Scientist: The surface this antibody Fv covers on the bacterial thiamine biosynthesis protein ThiS takes in the last strand, the glycine-rich tail and parts of the neighboring strands and loops.

The target sequence is: MQITVNGEKREVRPGTTVAGLLKELGIDYRYMALERNRIIVPKQEYEKVVLQEGDEIEVVRFVGGG

The starting antibody is: VH: QVQLVQSGAEVKKPGSSVKVSCKASGGSGRDLAANWVRQAPGQGLEWMGGIILVYDTVNYAQKFQGRVTITADKSTSTAYMELSSLRSEDTAVYYCARQFKTGLSLDDGEGVWGQGTTVTVSS VL: QSVLTQPPSASGTPGQRVTISCSGSSSNIGSEYVNWYQQLPGTAPKLLIYDDNKRYSGVPDRFSGSKSGTSASLAISGLQSEDEADYYCAAWDDSLNSEVFGGGIKLTVL

The predicted pose of the binder on its target:
């Protein structure tokens, strides 16, 4: 199935969670926030939220400090 | 390109408070975080605290807990730091350091510093 | 007393390679990303390196960062006179719940 991550199309297997996507991308949860269809996904939900066809994912990574 | 402009220099008496502003302009980036760092004359950098706007969370350095308040106004793209119960040891340049996301790439973040605000506490 | 330890000064000549060190602990550099800042005399700090080894936008490729265990390094190749500045390492510290800085190192270009 196809989703968009930061404006780029990506193929993922059906049933892939937000956590599974971040693992595939090699992204450290601690230094980022994630929006699914312009809604913040709380980090405690990453293992539970299953991606759907056409989902628009924005990963926002912090740069410098904090 | 995002630019930060801080409020002007202040001379304060011991026991008073100061509130420093830090306004962002010149960019269309998403406002992610604002940190406040001070530098006493001839000294290094000292983190005071910061706000993570995406999560609405604020952290303060233990040394300043109870004396510092960090806020932001998203409508004006302005971050604020207020330090109360001022002492002569609080004489320093106060910097805002802010983070923005300006594009779609994972690496399109910006970390920008304001010009600094000199606060002099005289007894 | 800064939480991260840097030597107070370093020097080099134009064209030389210099390495600036930063020593921390498992609660900061050992577990968290390191950032590097340049502060030219009389100016605000500027971000040089983030996430241990990534150059910030517009930073010349002669600047590079690295980390090993609880120590981090900033390397400057092809040293130029405009590189004369104070350099700070920084990292989040898990035990203090705070950003911590090195004491700063004054780099002189001779």
């Amino acid at each position: 199935m196809q989703i968009t991550v930061n404006g780029e199309k990506r193929e993922v297997r059906p049933g892939t969670t937000v956590a599974g996507l971040l693992k595939e991308l090699g992204i450290d949860y601690r230094y980022m926030a994630l929006e699914r269809n312009r809604i913040i996904v709380p980090k405690q939900e990453y293992e539970k939220v299953v991606l759907q066809e056409g989902d628009e994912i924005e990963v926002v990574r912090f740069v410098g400090g904090g | 390109q995002v630019q930060l402009v801080q409020s002007g220099a202040e001379v304060k008496k011991p026991g008073s408070s100061v509130k420093v502003s830090c306004k962002a302009s010149g960019g269309s980036g998403r406002d992610l975080a604002a940190n406040w760092v001070r530098q006493a004359p001839g000294q290094g950098l000292e983190w005071m605290g910061g706000i993570i706007l995406v999560y609405d969370t604020v952290n303060y350095a233990q040394k300043f807990q109870g004396r510092v308040t960090i806020t932001a106004d998203k409508s004006t793209s302005t971050a604020y730091m207020e330090l109360s119960s001022l002492r002569s040891e609080d004489t320093a340049v106060y910097y805002c350091a802010r983070q923005f996301k300006t594009g779609l790439s994972l690496d399109d973040g910006e970390g920008v510093w304001g010009q600094g605000t000199t606060v002099t506490v005289s007894s | 007393q800064s939480v991260l330890t840097q030597p107070p000064s370093a020097s080099g000549t134009p064209g030389q390679r210099v390495t600036i060190s930063c020593s921390g602990s498992s609660s900061n550099i050992g577990s968290e990303y390191v950032n590097w800042y340049q502060q030219l005399p009389g100016t605000a700090p500027k971000l040089l390196i983030y996430d241990d080894n990534k150059r910030y936008s517009g930073v010349p490729d002669r600047f590079s960062g690295s980390k090993s265990g609880t120590s981090a390094s900033l390397a400057i190749s092809g040293l130029q006179s405009e590189d004369e500045a104070d350099y700070y390492c920084a990292a989040w510290d898990d035990s203090l719940n705070s950003e911590v800085f090195g004491g700063g190192i004054k780099l002189t270009v001779l």

How do they fit together?

Colleague: The heavy-chain loops cover target Val60, Phe62 and Val63, while the light chain meets target Arg30, Tyr31, Arg61 and the tail. Numbering is sequential along each chain. Every structure and binding effect here is a computed judgment of the interface, with nothing measured. Each mutant is compared with the parent sequence, meaning the best design so far.

Scientist: Does binding get worse or better with heavy-chain Gln99Glu?

Colleague: Most likely neither, by the prediction, so the parent sequence stays. Both residues at this CDR-H3 position lie against target Phe62 and Val63 and hydrogen-bond to the Val63 backbone. A second backbone bond simply moves from target Gly65 to Gly64.

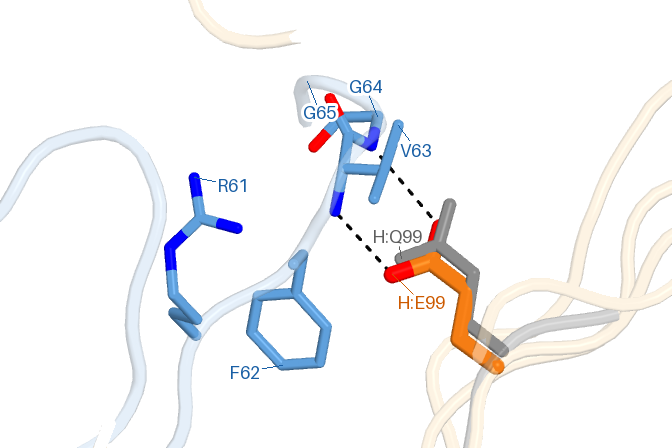
Heavy-chain Gln99Glu, with the old side chain gray, the new one orange and target Arg61 through Gly65 blue. Throughout, dashed lines are the polar contacts of just the one model drawn; the description keeps to bonds found in a majority of the models.

Scientist: How does heavy-chain Gln99Leu look?

Colleague: Poor; predicted binding deteriorates. The mutant has no reliable placement on the target. Leucine's side chain cannot hydrogen-bond, so this position probably needs a polar group beside the target backbone.

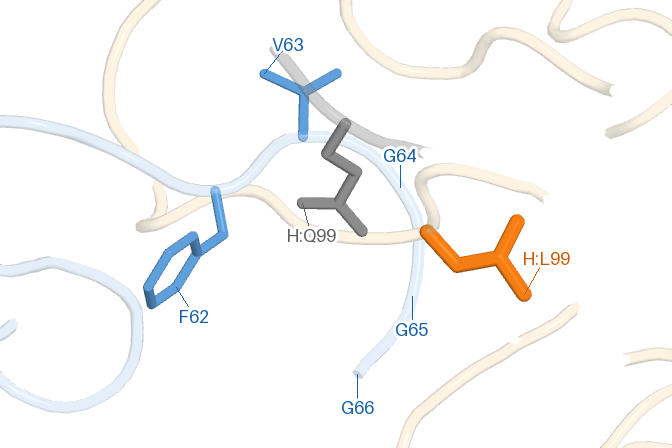
Heavy-chain Gln99Leu beside target Phe62 through Gly66.

Scientist: Does heavy-chain Ile52Lys impair binding?

Colleague: No, it improves predicted binding and enters the parent sequence. This CDR-H2 residue still touches target Phe62 and now hydrogen-bonds to the Gly65 backbone. Lysine plausibly suits the spot because its hydrocarbon stem can pack while its amine reaches a carbonyl. Among other shifts, heavy-chain Ala33 meets target Phe62, heavy-chain Gln99 bonds to the target Arg61 backbone, and heavy-chain Tyr55 leaves target Lys43.

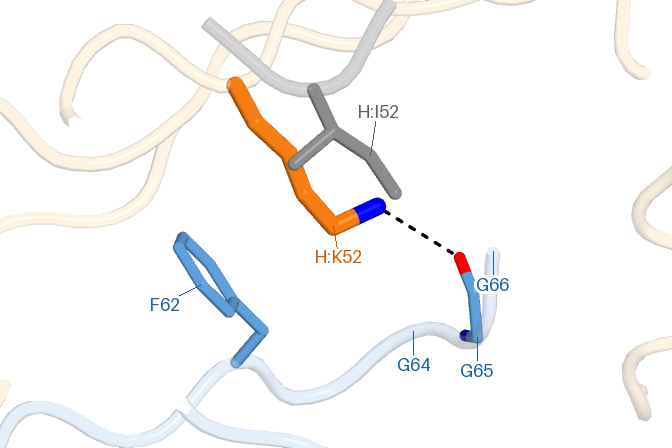
Heavy-chain Ile52Lys with target Phe62 and Gly64 through Gly66.

Scientist: Rate light-chain Trp92Leu as a modification.

Colleague: Very harmful, the prediction says. The CDR-L3 tryptophan rests against target Gly65 and Gly66, and with leucine no dependable complex emerges. Glycines leave their backbone exposed, and a broad, flat ring may support it better than a small branched group.

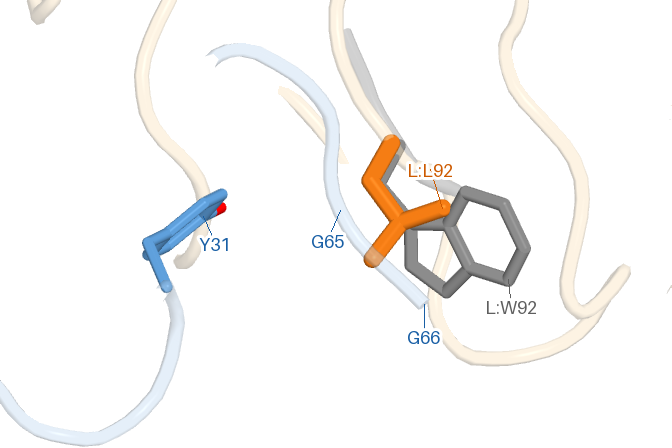
Light-chain Trp92Leu with target Tyr31, Gly65 and Gly66.

Scientist: Would heavy-chain Leu104Ser be a stronger or a weaker candidate?

Colleague: Neither; it is modelled as about equivalent and is not kept. This CDR-H3 residue bonds to target Asn6 through its own backbone, which serine does too. The salt bridge from heavy-chain Arg30 to target Glu58 disappears at no evident cost.

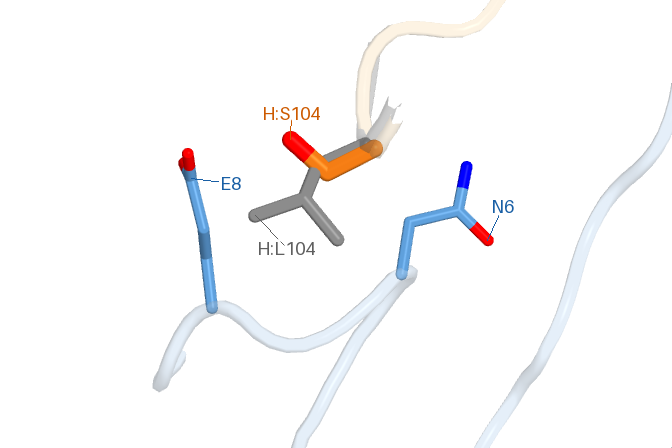
Heavy-chain Leu104Ser near target Asn6 and Glu8.

Scientist: Tell me plainly whether heavy-chain Asp107Gln helps or harms.

Colleague: It harms predicted binding. In the parent sequence this CDR-H3 aspartate only grazes target Arg61, and glutamine makes no lasting contact. Losing a negative charge near that arginine may matter, though so faint a contact explains little.

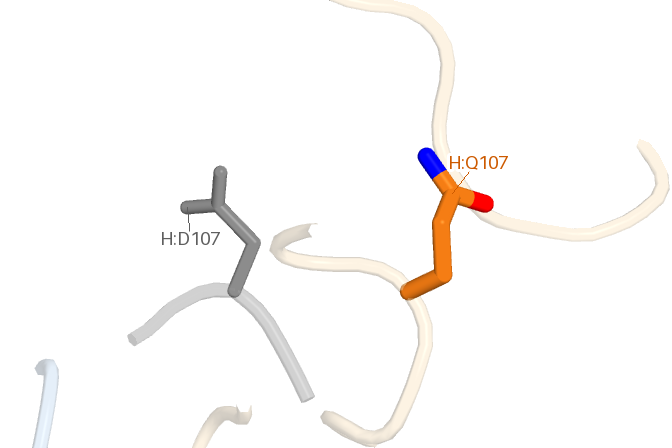
Heavy-chain Asp107Gln, with no target residue near enough to draw.

Scientist: Is binding worse or better with heavy-chain Lys52Asp?

Colleague: Far worse, as computed. Lysine touches target Phe62 and bonds to the Gly65 backbone, whereas this mutant cannot be placed with confidence. Aspartate is short and negative, so it probably offers neither the packing nor a hydrogen-bond donor.

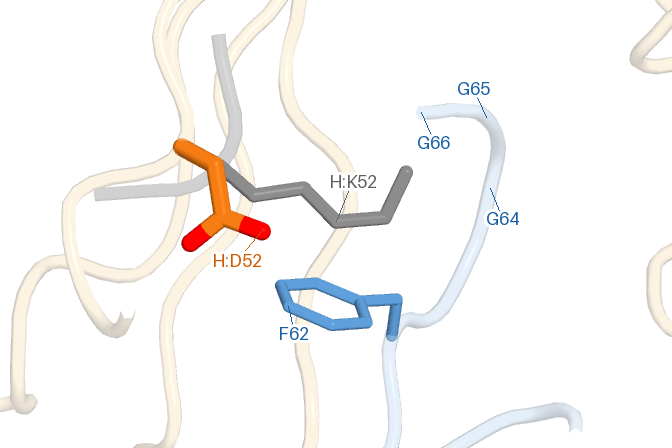
Heavy-chain Lys52Asp with target Phe62 and Gly64 through Gly66.

Scientist: How does heavy-chain Arg30His + Leu104Val look?

Colleague: Poor; binding is expected to deteriorate. In the parent sequence, Arg30 of CDR-H1 forms salt bridges with target Glu35 and Glu58, and the heavy-chain Leu104 backbone bonds to target Asn6. The mutant's arrangement is uncertain. A shorter, mostly neutral histidine could weaken the charge pairing, but neither substitution is tested alone.

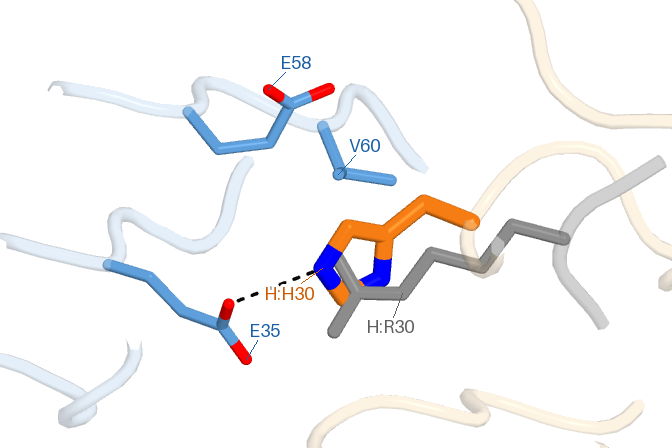
Heavy-chain Arg30His with target Glu35, Glu58 and Val60.

Scientist: Does heavy-chain Tyr55Glu impair binding?

Colleague: No, modelled binding improves, and this becomes the parent sequence. The CDR-H2 tyrosine bonds to the target Met32 backbone and lies against Ala33, Ile40 and Phe62. Glutamate only brushes those residues and target Lys43, so its direct contacts hardly explain the gain, although attraction to that lysine may contribute. Nearby, heavy-chain Trp47 gains target Gly65, heavy-chain Val54 gains target Val60, and heavy-chain Lys52 moves its bond to target Gly66.

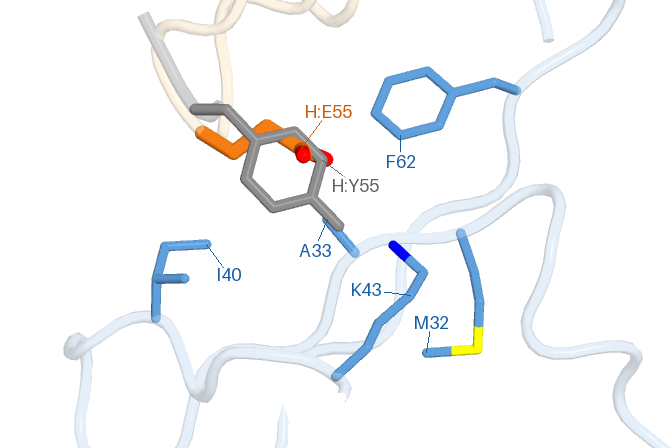
Heavy-chain Tyr55Glu among target Met32, Ala33, Ile40, Lys43 and Phe62.

Scientist: How would you rate heavy-chain Ser105Pro?

Colleague: Most likely very harmful to predicted binding. This CDR-H3 serine has no persistent target contact, and the mutant finds no convincing placement. Contacts give no explanation, though proline may restrict the loop's shape.

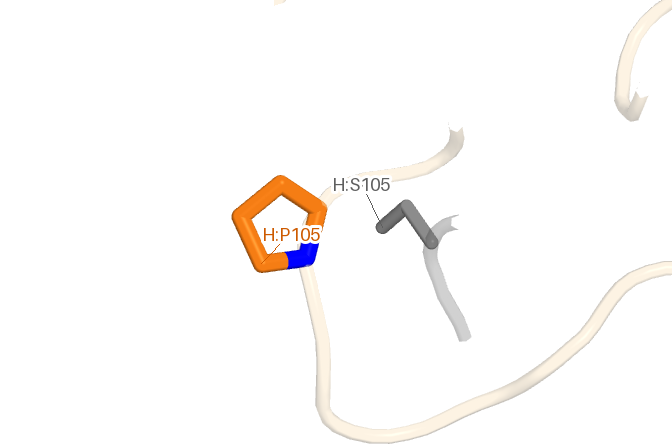
Heavy-chain Ser105Pro, with no target residue within drawing distance.

Scientist: Would light-chain Trp92Glu make a stronger or a weaker candidate?

Colleague: Far weaker, it seems from the prediction. The ring that supports target Gly65 and Gly66 is gone, and the binding geometry is unresolved. Since greasy and charged replacements both fare badly, tryptophan's size and shape appear to matter.

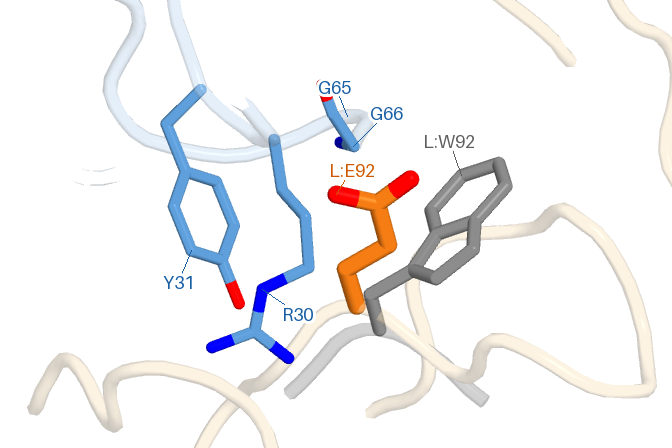
Light-chain Trp92Glu with target Arg30, Tyr31, Gly65 and Gly66.

Scientist: Plainly, does heavy-chain Lys52Val help or harm?

Colleague: It harms computed binding greatly. Valine keeps the contact with target Phe62 but loses the bond to Gly66. Heavy-chain Ala33, Trp47 and Val54 lose packing too, and gains elsewhere, including light-chain contacts with target Gly64, apparently cannot compensate.

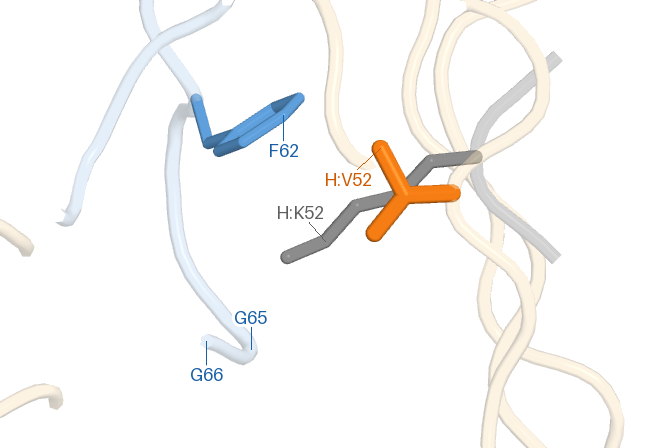
Heavy-chain Lys52Val beside target Phe62, Gly65 and Gly66.

Scientist: Does binding get worse or better with heavy-chain Leu104Pro + Gly111Leu?

Colleague: Better, according to the prediction, and both CDR-H3 substitutions join the parent sequence. Proline retains the backbone bond to target Asn6 and adds packing against Asn6 and Glu8. Leucine reaches target Val63, where glycine has no stable contact. A firmer loop or added hydrophobic contact could each help, so the credit stays with the pair.

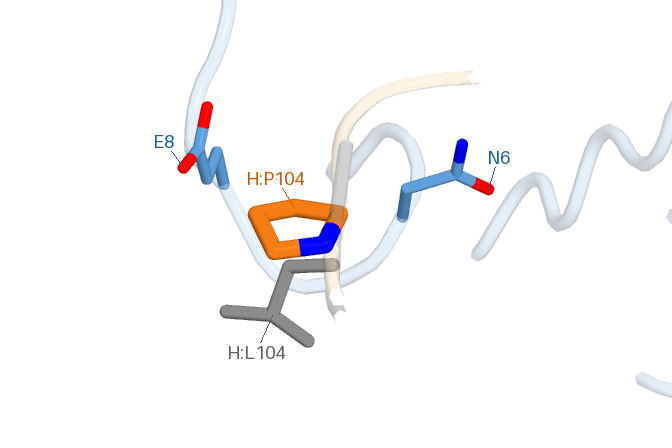
Heavy-chain Leu104Pro near target Asn6 and Glu8.

Scientist: How does heavy-chain Ser105Pro look in this parent sequence?

Colleague: Poor; modelled binding declines. Unlike serine, proline touches target Asn6, but heavy-chain Leu32, Gln99 and Lys101 lose packing with target Phe62, Val63 and Val60, respectively. That suggests a constrained loop fitting less well along the strand.

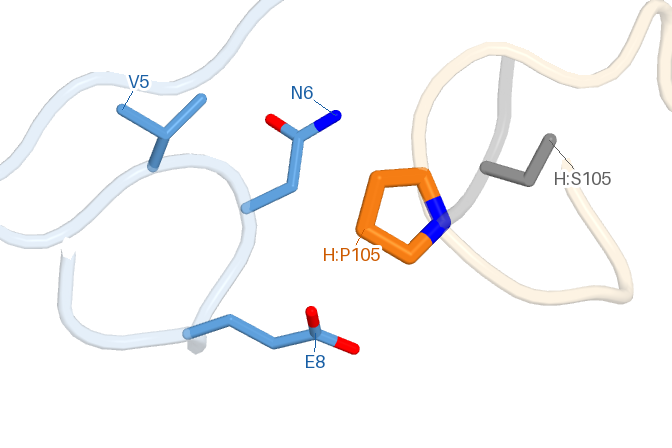
Heavy-chain Ser105Pro near target Val5, Asn6 and Glu8.

Scientist: Does heavy-chain Lys52Ile impair binding?

Colleague: Yes, predicted binding is severely impaired. Restoring isoleucine preserves contact with target Phe62 but removes the bond to Gly66. Heavy-chain Trp47 and light-chain Glu99 also lose some packing on the tail. As with valine, hydrophobic contact alone seems insufficient.

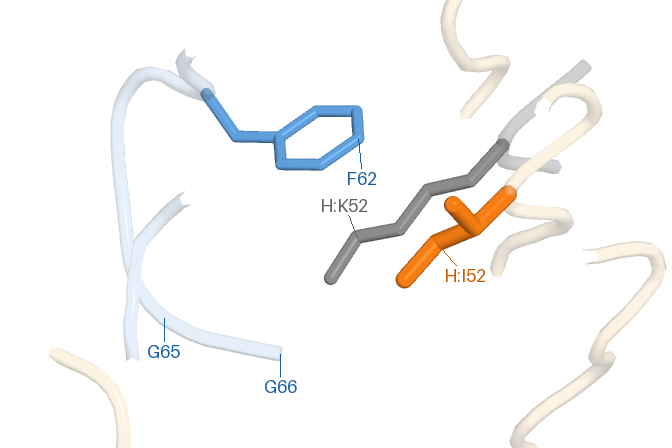
Heavy-chain Lys52Ile beside target Phe62, Gly65 and Gly66.

Scientist: Rate heavy-chain Lys52Tyr + light-chain Glu99Leu.

Colleague: Harmful, most likely, as modelled. Tyrosine lies against target Phe62 and Gly66 without lysine's hydrogen bond. In CDR-L3, leucine still touches target Gly64 but gives up glutamate's packing and backbone bond at Gly65. Losing polar links to the tail is a plausible cause, though the two effects cannot be separated.

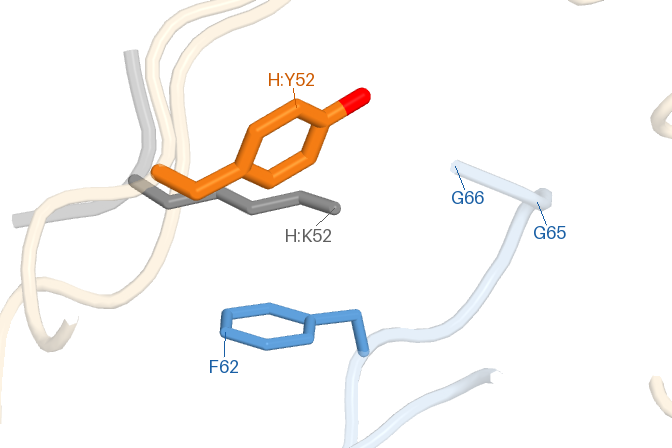
Heavy-chain Lys52Tyr beside target Phe62, Gly65 and Gly66.

Scientist: Is heavy-chain Gly109Trp a stronger or a weaker candidate?

Colleague: Neither; predicted binding is similar, so glycine stays. Tryptophan brings this CDR-H3 position, otherwise without a steady partner, against target Arg61 and Val63. However, heavy-chain Leu111 loses target Val63, so one contact may simply replace another.

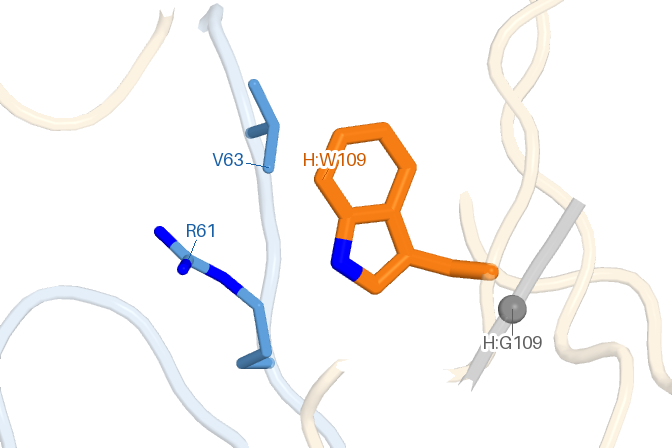
Heavy-chain Gly109Trp with target Arg61 and Val63.

Scientist: Tell me plainly whether heavy-chain Ala33Pro + light-chain Tyr33Thr helps or harms.

Colleague: It harms expected binding badly. The CDR-H1 alanine touches target Phe62, while the CDR-L1 tyrosine both lies against target Tyr31 and makes a backbone bond to it. The mutant yields no trustworthy arrangement. Proline may distort its loop and threonine may offer too little surface, but either or both could be responsible.

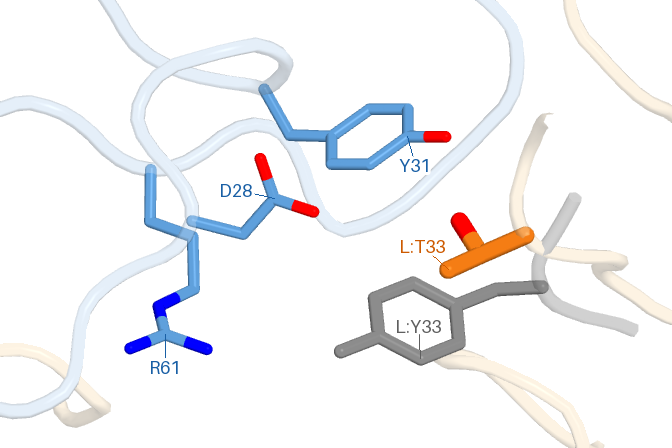
Light-chain Tyr33Thr with target Asp28, Tyr31 and Arg61.

Scientist: Which design is best overall?

Colleague: The one carrying heavy-chain Ile52Lys + Tyr55Glu + Leu104Pro + Gly111Leu. Its predicted binding is far better than the start's, with moderate confidence in the interface.

Its sequence is: VH: QVQLVQSGAEVKKPGSSVKVSCKASGGSGRDLAANWVRQAPGQGLEWMGGIKLVEDTVNYAQKFQGRVTITADKSTSTAYMELSSLRSEDTAVYYCARQFKTGPSLDDGELVWGQGTTVTVSS VL: QSVLTQPPSASGTPGQRVTISCSGSSSNIGSEYVNWYQQLPGTAPKLLIYDDNKRYSGVPDRFSGSKSGTSASLAISGLQSEDEADYYCAAWDDSLNSEVFGGGIKLTVL

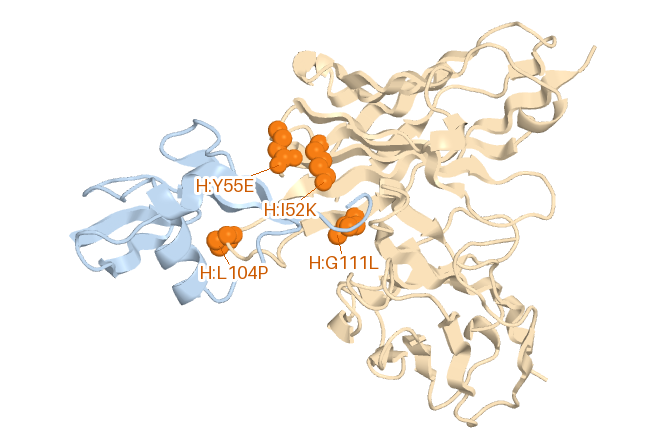
The whole final complex, with the target pale blue, the antibody pale orange and side chains that differ from the start as orange spheres.

Scientist: So what does this target want from a binder?

Colleague: The predictions favor nonpolar cover over target Val60, Phe62 and Val63, supplied partly by heavy-chain Leu32, Val54, Leu106 and Leu111, together with hydrogen bonds to the target's exposed backbone. The clearest preferences are lysine at heavy-chain 52, which both packs and bonds, and tryptophan at light-chain 92 against the terminal glycines. Heavy-chain 99 accepts glutamine or glutamate, and light-chain Glu99 supplies another bond to the tail.

Around that center, the favored design pairs opposite charges: heavy-chain Arg30 and Glu55 with target Glu35 and Lys43, and light-chain Glu32 and Asp51 with target Arg30 and Arg61. It also keeps heavy-chain Asp107 and takes heavy-chain Pro104 and Leu111 together.

The predictions argue against short hydrophobic or acidic residues at heavy-chain 52, leucine at heavy-chain 99, proline at heavy-chain 105 and removal of the ring at light-chain 92.